# Nanobody substitutions against 4-carboxymuconolactone decarboxylase

The target was a bacterial 4-carboxymuconolactone decarboxylase: MSDEQFDKGLAMRKQVMGEDFVERAYAGVTDFTAPLQHHITRNAWGEVWQRPGLDLKTRSLVTVAMLTALGKQNELKGHLRGALNNGATLQEIQEVLLHATIYCGVPAAVEAFRSAAEVLPQTET

The starting nanobody, numbered sequentially along its chain, was: QLQLVESGGGLVQAGGSMRLSCAASRNISGFLMGWHRQAPGKQRELVAKIYIDAPYYADSVKGRFTISRDNTKNTVYLQMNSLKVEDTAVYYCAAFDGRTEEKYWGQGTQVTVSS

This is the structural model for those sequences.
Amino acid sequence: MSDEQFDKGLAMRKQVMGEDFVERAYAGVTDFTAPLQHHITRNAWGEVWQRPGLDLKTRSLVTVAMLTALGKQNELKGHLRGALNNGATLQEIQEVLLHATIYCGVPAAVEAFRSAAEVLPQTET
Amino acid sequence: QLQLVESGGGLVQAGGSMRLSCAASRNISGFLMGWHRQAPGKQRELVAKIYIDAPYYADSVKGRFTISRDNTKNTVYLQMNSLKVEDTAVYYCAAFDGRTEEKYWGQGTQVTVSS
């Protein structure tokens, strides 16, 4: 019997985060980590990200804000690229991170700007 | 709950190629699938595994073996090239269900590489 929620989750994850990112996320999966990846694919990507109440761009920007607040820089780097994949502009991402200076604190936002500089295109002349 | 049946084993000359198949009795799309082998007098060892489309290989087989899956046929494959006498073993298909954490094994298929 197929698990349609899992399959839809996998497709959504690839669409938002990119196929290369998903391959790396699944690389090295073991018996110990497989339940985590199954859970994420099925429930985050197969359920929450499927909900129509926010478009994918908005979900990505909200996710960037939450990961900034939590200080989860490895996850943040993936979702910064995912936000671009979903049509967010560099300016929109910048605005989210500037907003975070007020509500998450300047040190958290500074770390997030460093992560953004590492993974987003450089547009300065 | 899940049956795994290996096929494709047999006798092959060193330097040759062989493809093993593992047919599953139901959908395996969310499973961590793997091939293990056990040579006479040795412990069973991981050869290759695949989660979704992300493979992993033991160092002893990198560049020679390829694991793949066809979810429409509920089948996992192990393409073995440039075979060596040291690859002689019984090869087992394994499945780990990430949802239930149950692990399943096939009965094994003999691969014999002659010099």
């Amino acid at each position: 019997m197929s698990d349609e929620q899992f399959d839809k989750g996998l497709a959504m994850r690839k669409q938002v985060m990119g196929e290369d990112f998903v391959e790396r996320a699944y690389a090295g999966v073991t018996d110990f980590t497989a339940p985590l990846q199954h859970h994420i694919t099925r429930n985050a990507w197969g359920e929450v990200w499927q909900r129509p109440g926010l478009d994918l761009k908005t979900r990505s920007l909200v996710t960037v804000a939450m990961l900034t607040a939590l200080g989860k820089q490895n996850e943040l780097k993936g979702h910064l690229r995912g936000a671009l994949n979903n049509g967010a502009t560099l300016q929109e991402i910048q605005e989210v991170l500037l907003h975070a200076t007020i509500y998450c604190g300047v040190p958290a936002a500074v770390e997030a700007f460093r992560s953004a500089a590492e993974v987003l295109p450089q547009t300065e002349t | 709950q899940l049956q795994l049946v290996e096929s494709g084993g047999g006798l092959v000359q060193a330097g040759g190629s062989m493809r093993l198949s593992c047919a599953a009795s139901r959908n395996i799309s969310g499973f961590l699938m793997g091939w293990h082998r056990q040579a006479p007098g040795k412990q069973r060892e991981l050869v290759a595994k695949i989660y979704i489309d992300a493979p992993y290989y033991a160092d002893s087989v990198k560049g020679r073996f390829t694991i793949s899956r066809d979810n429409t046929k509920n089948t996992v494959y192990l393409q073995m090239n440039s075979l060596k006498v040291e690859d002689t073993a019984v090869y087992y298909c394994a499945a780990f269900d990430g949802r239930t954490e149950e692990k399943y094994w096939g009965q094994g298929t003999q691969v014999t590489v002659s010099s």

All structures and effects on binding here were computed, not measured, with each outcome reflecting how a predictive model judged the interface.

## 1. Leu32Trp + Arg99Thr

Leu32Trp + Arg99Thr was predicted to be harmful, so the starting design remained the parent sequence. Binder Leu32 in CDR1 had rested against target Val29 and Thr30, and Arg99 in CDR3 against target His38. The candidate could not be placed reliably on the target. Tryptophan may have been too bulky, or threonine too short.

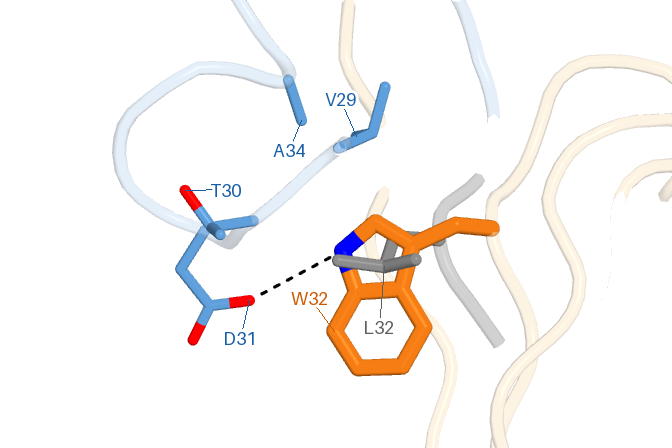
Leu32Trp beside target Val29, Thr30, Asp31 and Ala34, with the old side chain gray, the new one orange and target residues blue. Here and below, any dashes link polar atoms that lie close in one sampled model; the discussion ignores those that don't recur across predictions.

## 2. Gly30Tyr + Tyr51Asp

Predicted affinity fell sharply with Gly30Tyr + Tyr51Asp. Binder Gly30 in CDR1 had only grazed target Phe6 and His38, while Tyr51 in CDR2 lay against target Tyr26, Val29 and Gln37. No dependable binding geometry emerged. Crowding at position 30 and trading a packed ring for a charge at 51 were both plausible causes.

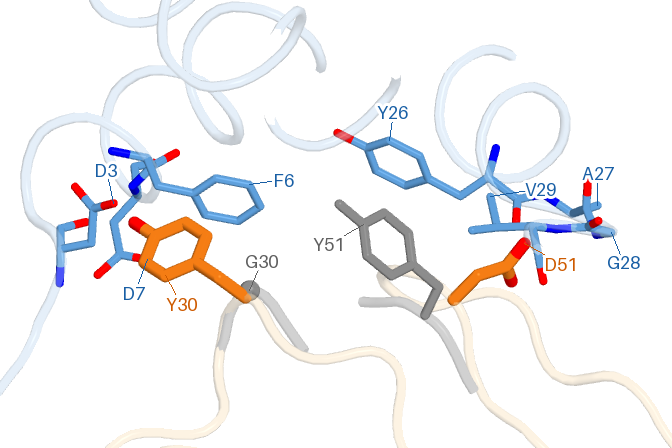
Gly30Tyr + Tyr51Asp laid onto the earlier pose, near target Phe6, Tyr26 and Val29.

## 3. Ile52Val

The Ile52Val candidate was expected to be a stronger binder and became the parent sequence. Valine, one carbon smaller, kept this CDR2 position against target Phe6, Leu10 and Tyr26. The unchanged contacts did not explain the gain, though the smaller branched side chain may have fitted this hydrophobic patch more comfortably.

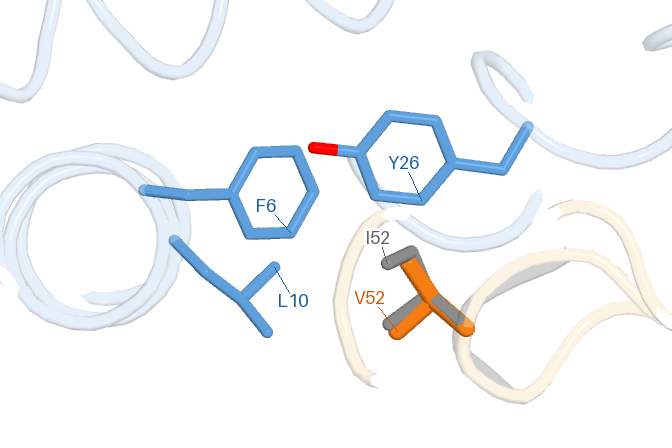
Ile52Val with target Phe6, Leu10 and Tyr26.

## 4. Ser29Thr + Ala54Val

Ser29Thr + Ala54Val came out level in the prediction and was not kept. Binder Ser29 in CDR1 had hydrogen-bonded to target Asp7, whereas threonine leaned on target Phe6. In CDR2, Val54 retained alanine's contacts with target Tyr26 and Ala27 and also reached Glu23. The added packing may have offset the lost bond, or neither may have mattered much.

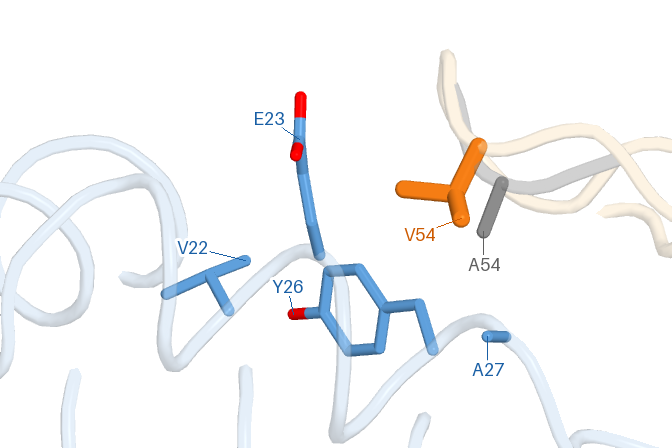
Ala54Val with target Val22, Glu23, Tyr26 and Ala27.

## 5. Tyr56Asn

Tyr56Asn was predicted to be harmless but brought no gain, so the parent sequence stood. Binder Tyr56 in CDR2 had no consistent contact, while asparagine hydrogen-bonded to the backbone of target Ala27. An exposed hydrogen bond often just replaces one with water, which could explain the lack of benefit.

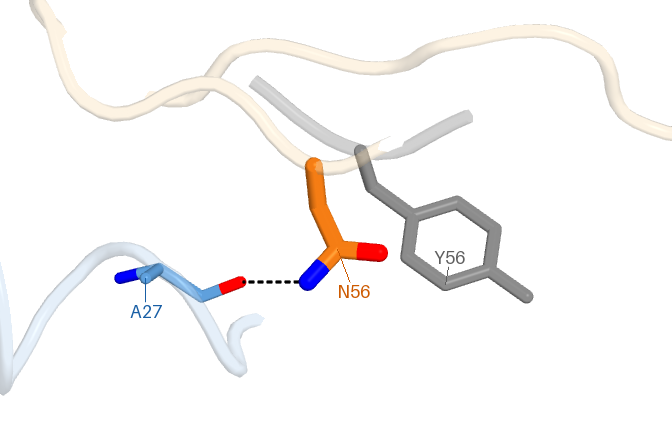
Tyr56Asn beside target Ala27.

## 6. Asn27Lys + Pro55Leu

Asn27Lys + Pro55Leu left predicted affinity about the same and was set aside. Binder Asn27 in CDR1 had touched target Ser2, and lysine instead formed a salt bridge with target Asp7. Neither proline nor leucine at CDR2 position 55 engaged the target steadily. The new charge pair may have barely repaid the cost of shedding water.

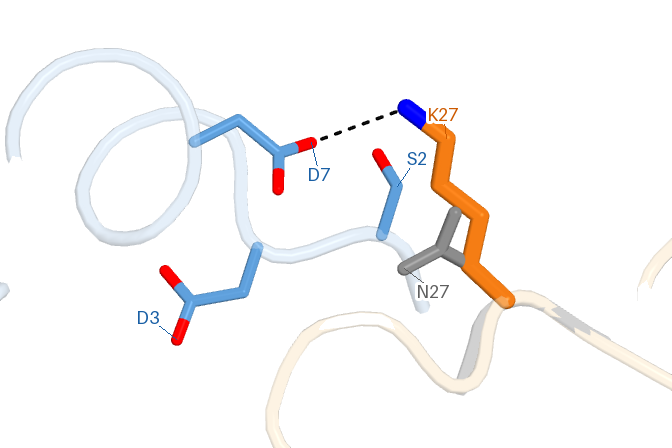
Asn27Lys with target Ser2, Asp3 and Asp7.

## 7. Gly30Val + Tyr51Arg

Gly30Val + Tyr51Arg came out far behind in the prediction. The light touch of binder Gly30 on target Phe6 and His38, and the packing of binder Tyr51, gave way to an uncertain placement. Flexible, charged arginine was probably a poor substitute for a ring against target Tyr26 and Val29, although valine could also have contributed.

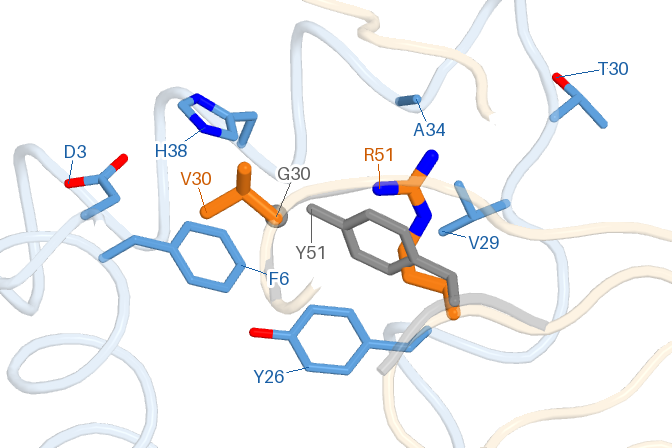
Gly30Val + Tyr51Arg laid onto the earlier pose, near target Phe6, Tyr26, Val29 and His38.

## 8. Tyr51Asp + Gly98Ser

With Tyr51Asp + Gly98Ser, the nanobody was expected to be a much weaker binder. Its Gly98 in CDR3 had skimmed target Ala34, Pro35 and His38, but the new complex was too uncertain for contacts to be read. The substitution shared with candidate 2 cast suspicion on Asp51, a small charged residue where a ring had packed.

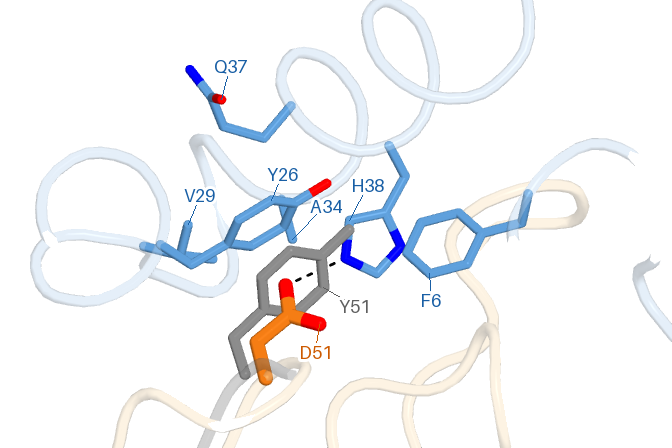
Tyr51Asp with target Tyr26, Val29, Gln37 and their neighbours.

## 9. Tyr51Phe + Phe96Gly

Predicted affinity fell with Tyr51Phe + Phe96Gly. The binder lost the hydroxyl at position 51 and the CDR3 ring that had lain on target Asp31 and Ala34, and no convincing arrangement remained. The drop was milder than with the earlier Tyr51 replacements, hinting that keeping a ring there helped, but the two substitutions' effects could not be separated.

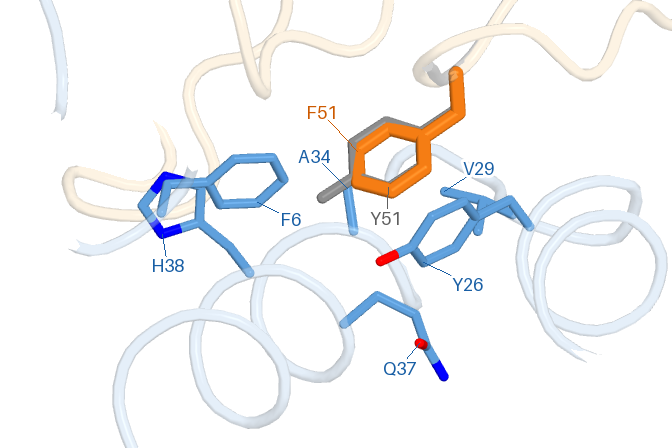
Tyr51Phe among target residues including Tyr26, Val29 and Gln37.

## 10. Tyr51Thr

Tyr51Thr alone was predicted to be very harmful. Threonine offered a hydroxyl but presumably could not span target Tyr26, Val29 and Gln37 as tyrosine had, and the nanobody lost its well-defined position. This candidate isolated the site, showing that a change at position 51 was enough for a large predicted loss.

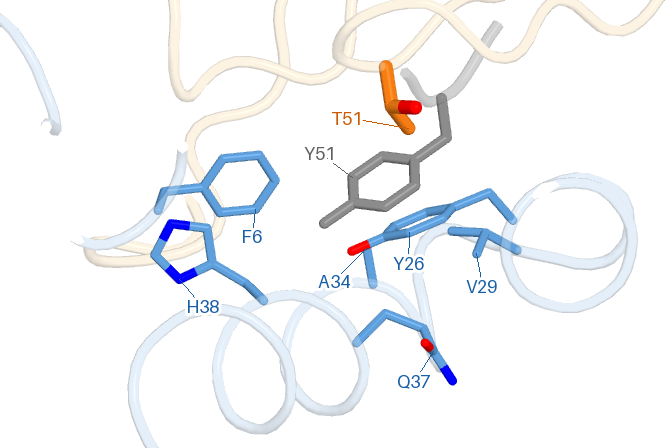
Tyr51Thr near target Tyr26, Val29 and Gln37.

## 11. Asp53Gly + Phe96Leu

Asp53Gly + Phe96Leu came out behind in the prediction. Binder Asp53 in CDR2 had formed a salt bridge with target Lys14, and binder Phe96 had covered target Asp31 and Ala34. The candidate's contacts could not be modelled with confidence. Losing the charge pair, the flat aromatic surface or both may have been responsible.

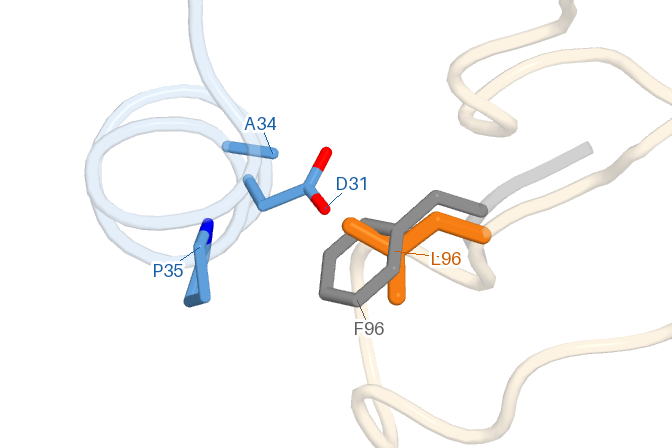
Phe96Leu with target Asp31, Ala34 and Pro35.

## 12. Gly98Ser

On its own, Gly98Ser was predicted to be neutral and was not adopted. Where glycine had hardly touched, serine met target Ala34 and His38 and hydrogen-bonded to the histidine. Elsewhere, binder Asn27 gained contact with target Met1, while binder Ser29 lost its bond to target Asp7. This tolerance pointed to Tyr51Asp as the main problem in candidate 8.

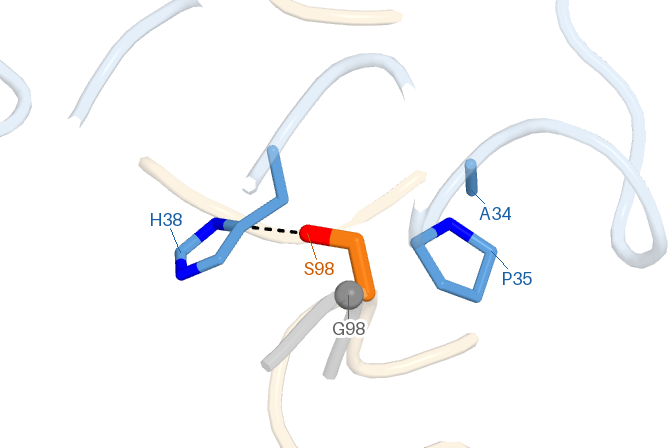
Gly98Ser with target Ala34, Pro35 and His38.

## 13. Gly30Asn + Lys49Gln

Predicted affinity rose with Gly30Asn + Lys49Gln, and both joined Val52 in the parent sequence. Asn30 settled against target Phe6, which glycine had only brushed. In CDR2, Lys49 had made marginal contact with target Val29 and Thr30 in the preceding parent, whereas glutamine hydrogen-bonded to the Val29 backbone.

Binder Lys103 also gained packing against target Asp31, and the bond from binder Ser29 to target Asp7 disappeared. Filling space beside Phe6 or presenting a neutral amide to the target loop could each have helped.

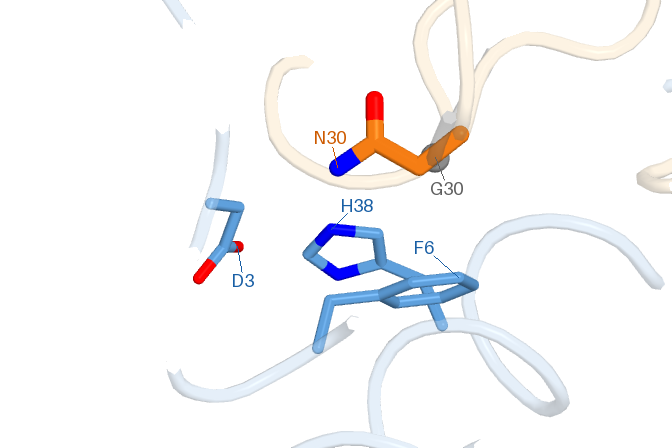
Gly30Asn with target Asp3, Phe6 and His38.

## 14. Asn30Asp + Glu101Arg

The Asn30Asp + Glu101Arg candidate was expected to be a weaker binder. Asp30 kept the contact with target Phe6 and added packing and a hydrogen bond to target His38, but it put a negative charge near target Asp3. In CDR3, Arg101 touched target Pro35 as glutamate had. Repulsion from Asp3 was a reasonable explanation, though the charge reversal at 101 could not be excluded.

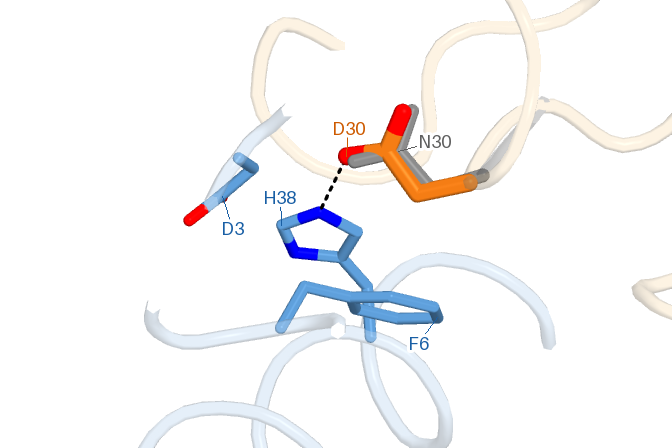
Asn30Asp with target Asp3, Phe6 and His38.

## 15. Asn30Thr + Tyr56Asn

Asn30Thr + Tyr56Asn came out ahead in the prediction and became the parent sequence. Binder Thr30 lay against target Phe6 as asparagine had, and Asn56 replaced tyrosine's faint contact with target Ala27 with a backbone hydrogen bond. Tyr56Asn had been neutral in candidate 5, so threonine's methyl group may have suited the phenyl ring better. However, that comparison used a different parent, and a joint effect remained possible.

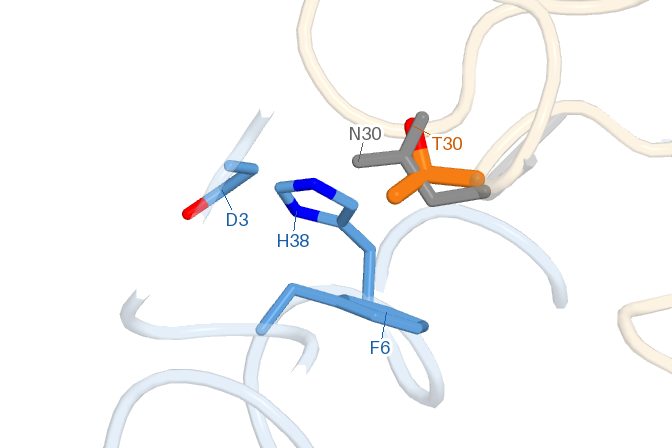
Asn30Thr with target Asp3, Phe6 and His38.

## 16. Tyr51Gln + Arg99Trp

Tyr51Gln + Arg99Trp caused a steep fall in predicted affinity. Binder Tyr51 had still nestled against target Tyr26, Val29 and Gln37, and Arg99 against target His38, but the candidate had no reliable orientation. Losing the ring at 51 probably sufficed, leaving the effect of Trp99 unknown.

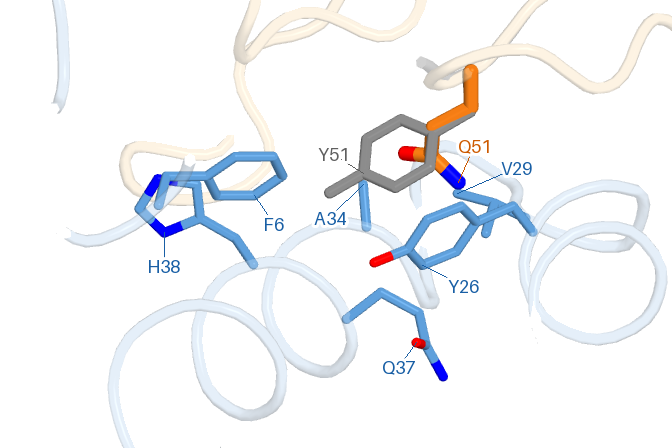
Tyr51Gln laid onto the earlier pose, near target Tyr26, Val29 and Gln37.

## 17. Tyr51Ser

Tyr51Ser was expected to give a far weaker binder. Without the ring that had met target Tyr26, Val29 and Gln37, the complex was again poorly defined. As with threonine, a hydroxyl on a short side chain seemed unable to replace tyrosine, even with the improvements elsewhere.

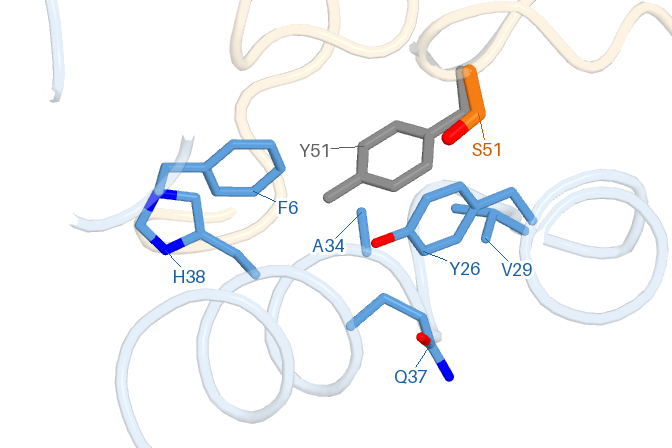
Tyr51Ser laid onto the earlier pose, near target Tyr26, Val29 and Gln37.

## 18. Asn27Trp + Lys103Asn

Asn27Trp + Lys103Asn finished far behind in the prediction. Trp27 kept asparagine's contact with target Met1 and added Ser2. In CDR3, Lys103 had both packed against target Asp31 and formed a salt bridge with it, whereas the shorter, neutral asparagine scarcely reached it. Binder Leu32 also lost target Val29, and binder Ala54 lost target Glu23. The missing charge pair was a likely cause, though tryptophan might also have shifted the interface.

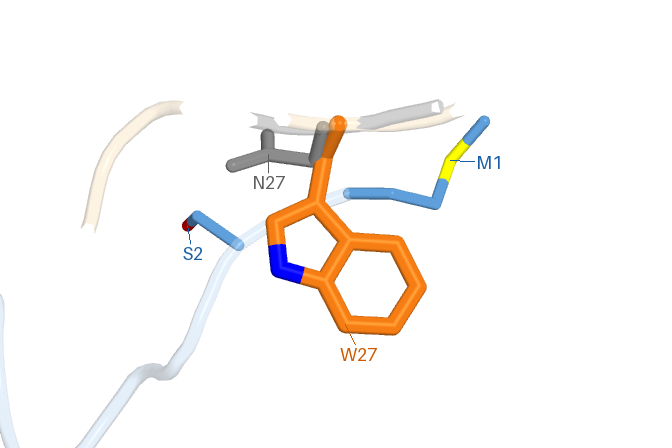
Asn27Trp with target Met1 and Ser2.

## 19. Leu32Tyr + Lys103Arg

Leu32Tyr + Lys103Arg was predicted to be strongly harmful. Tyr32 retained leucine's contacts with target Val29 and Thr30, reached Asp31 and hydrogen-bonded to the Val29 backbone. Arg103 preserved the salt bridge to target Asp31 without lysine's packing, and binder Phe96 lost contact with target Pro35. These changes did not readily explain so large a drop, but the bigger side chains may have crowded the target loop.

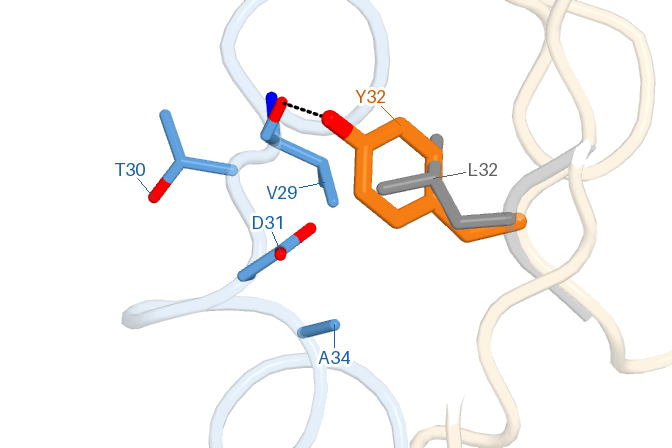
Leu32Tyr with target Val29, Thr30, Asp31 and Ala34.

## What this target wants from a binder

The best design was candidate 15, which differed from the start by Gly30Thr + Lys49Gln + Ile52Val + Tyr56Asn. It was expected to be a much stronger binder than the start, with moderate confidence in its modelled interface.

Its sequence was: QLQLVESGGGLVQAGGSMRLSCAASRNISTFLMGWHRQAPGKQRELVAQIYVDAPNYADSVKGRFTISRDNTKNTVYLQMNSLKVEDTAVYYCAAFDGRTEEKYWGQGTQVTVSS

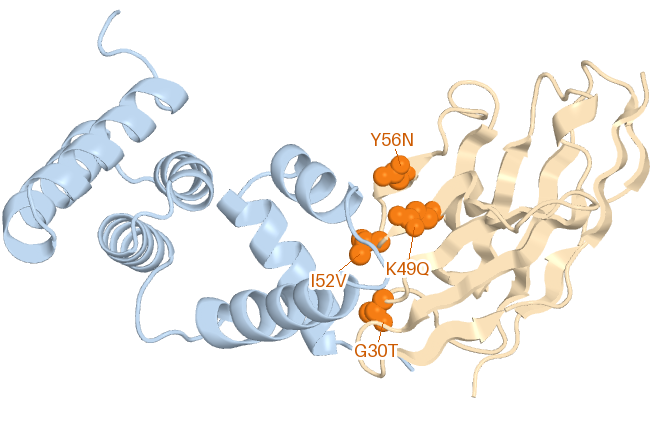
The final complex, with the target pale blue, the binder pale orange and side chains that differ from the start as orange spheres.

Above all, the predictions favored tyrosine at binder position 51, against target Tyr26, Val29 and Gln37. Beside it, they preferred valine to isoleucine at 52 for the patch of target Phe6, Leu10 and Tyr26. A compact, neutral residue at binder position 30 appeared to suit target Phe6. The amides of binder Gln49 and Asn56 bonded to the target backbone, although their gains appeared only alongside other substitutions.

The predictions also favored keeping binder Leu32 against target Val29 and Thr30, and aromatic Phe96 over target Asp31, Ala34 and Pro35. The same held for two charge pairs, binder Asp53 with target Lys14 and binder Lys103 with target Asp31. The evidence for all of these came from paired substitutions.

The clearest thing to avoid was a small, polar or charged replacement for binder Tyr51. More tentatively, the predictions disfavored large rings at binder position 32 and a negative charge at 30, near target Asp3. Extra hydrogen bonds or salt bridges did not by themselves raise predicted affinity, so the favored approach was to preserve the central packing and make modest changes around it.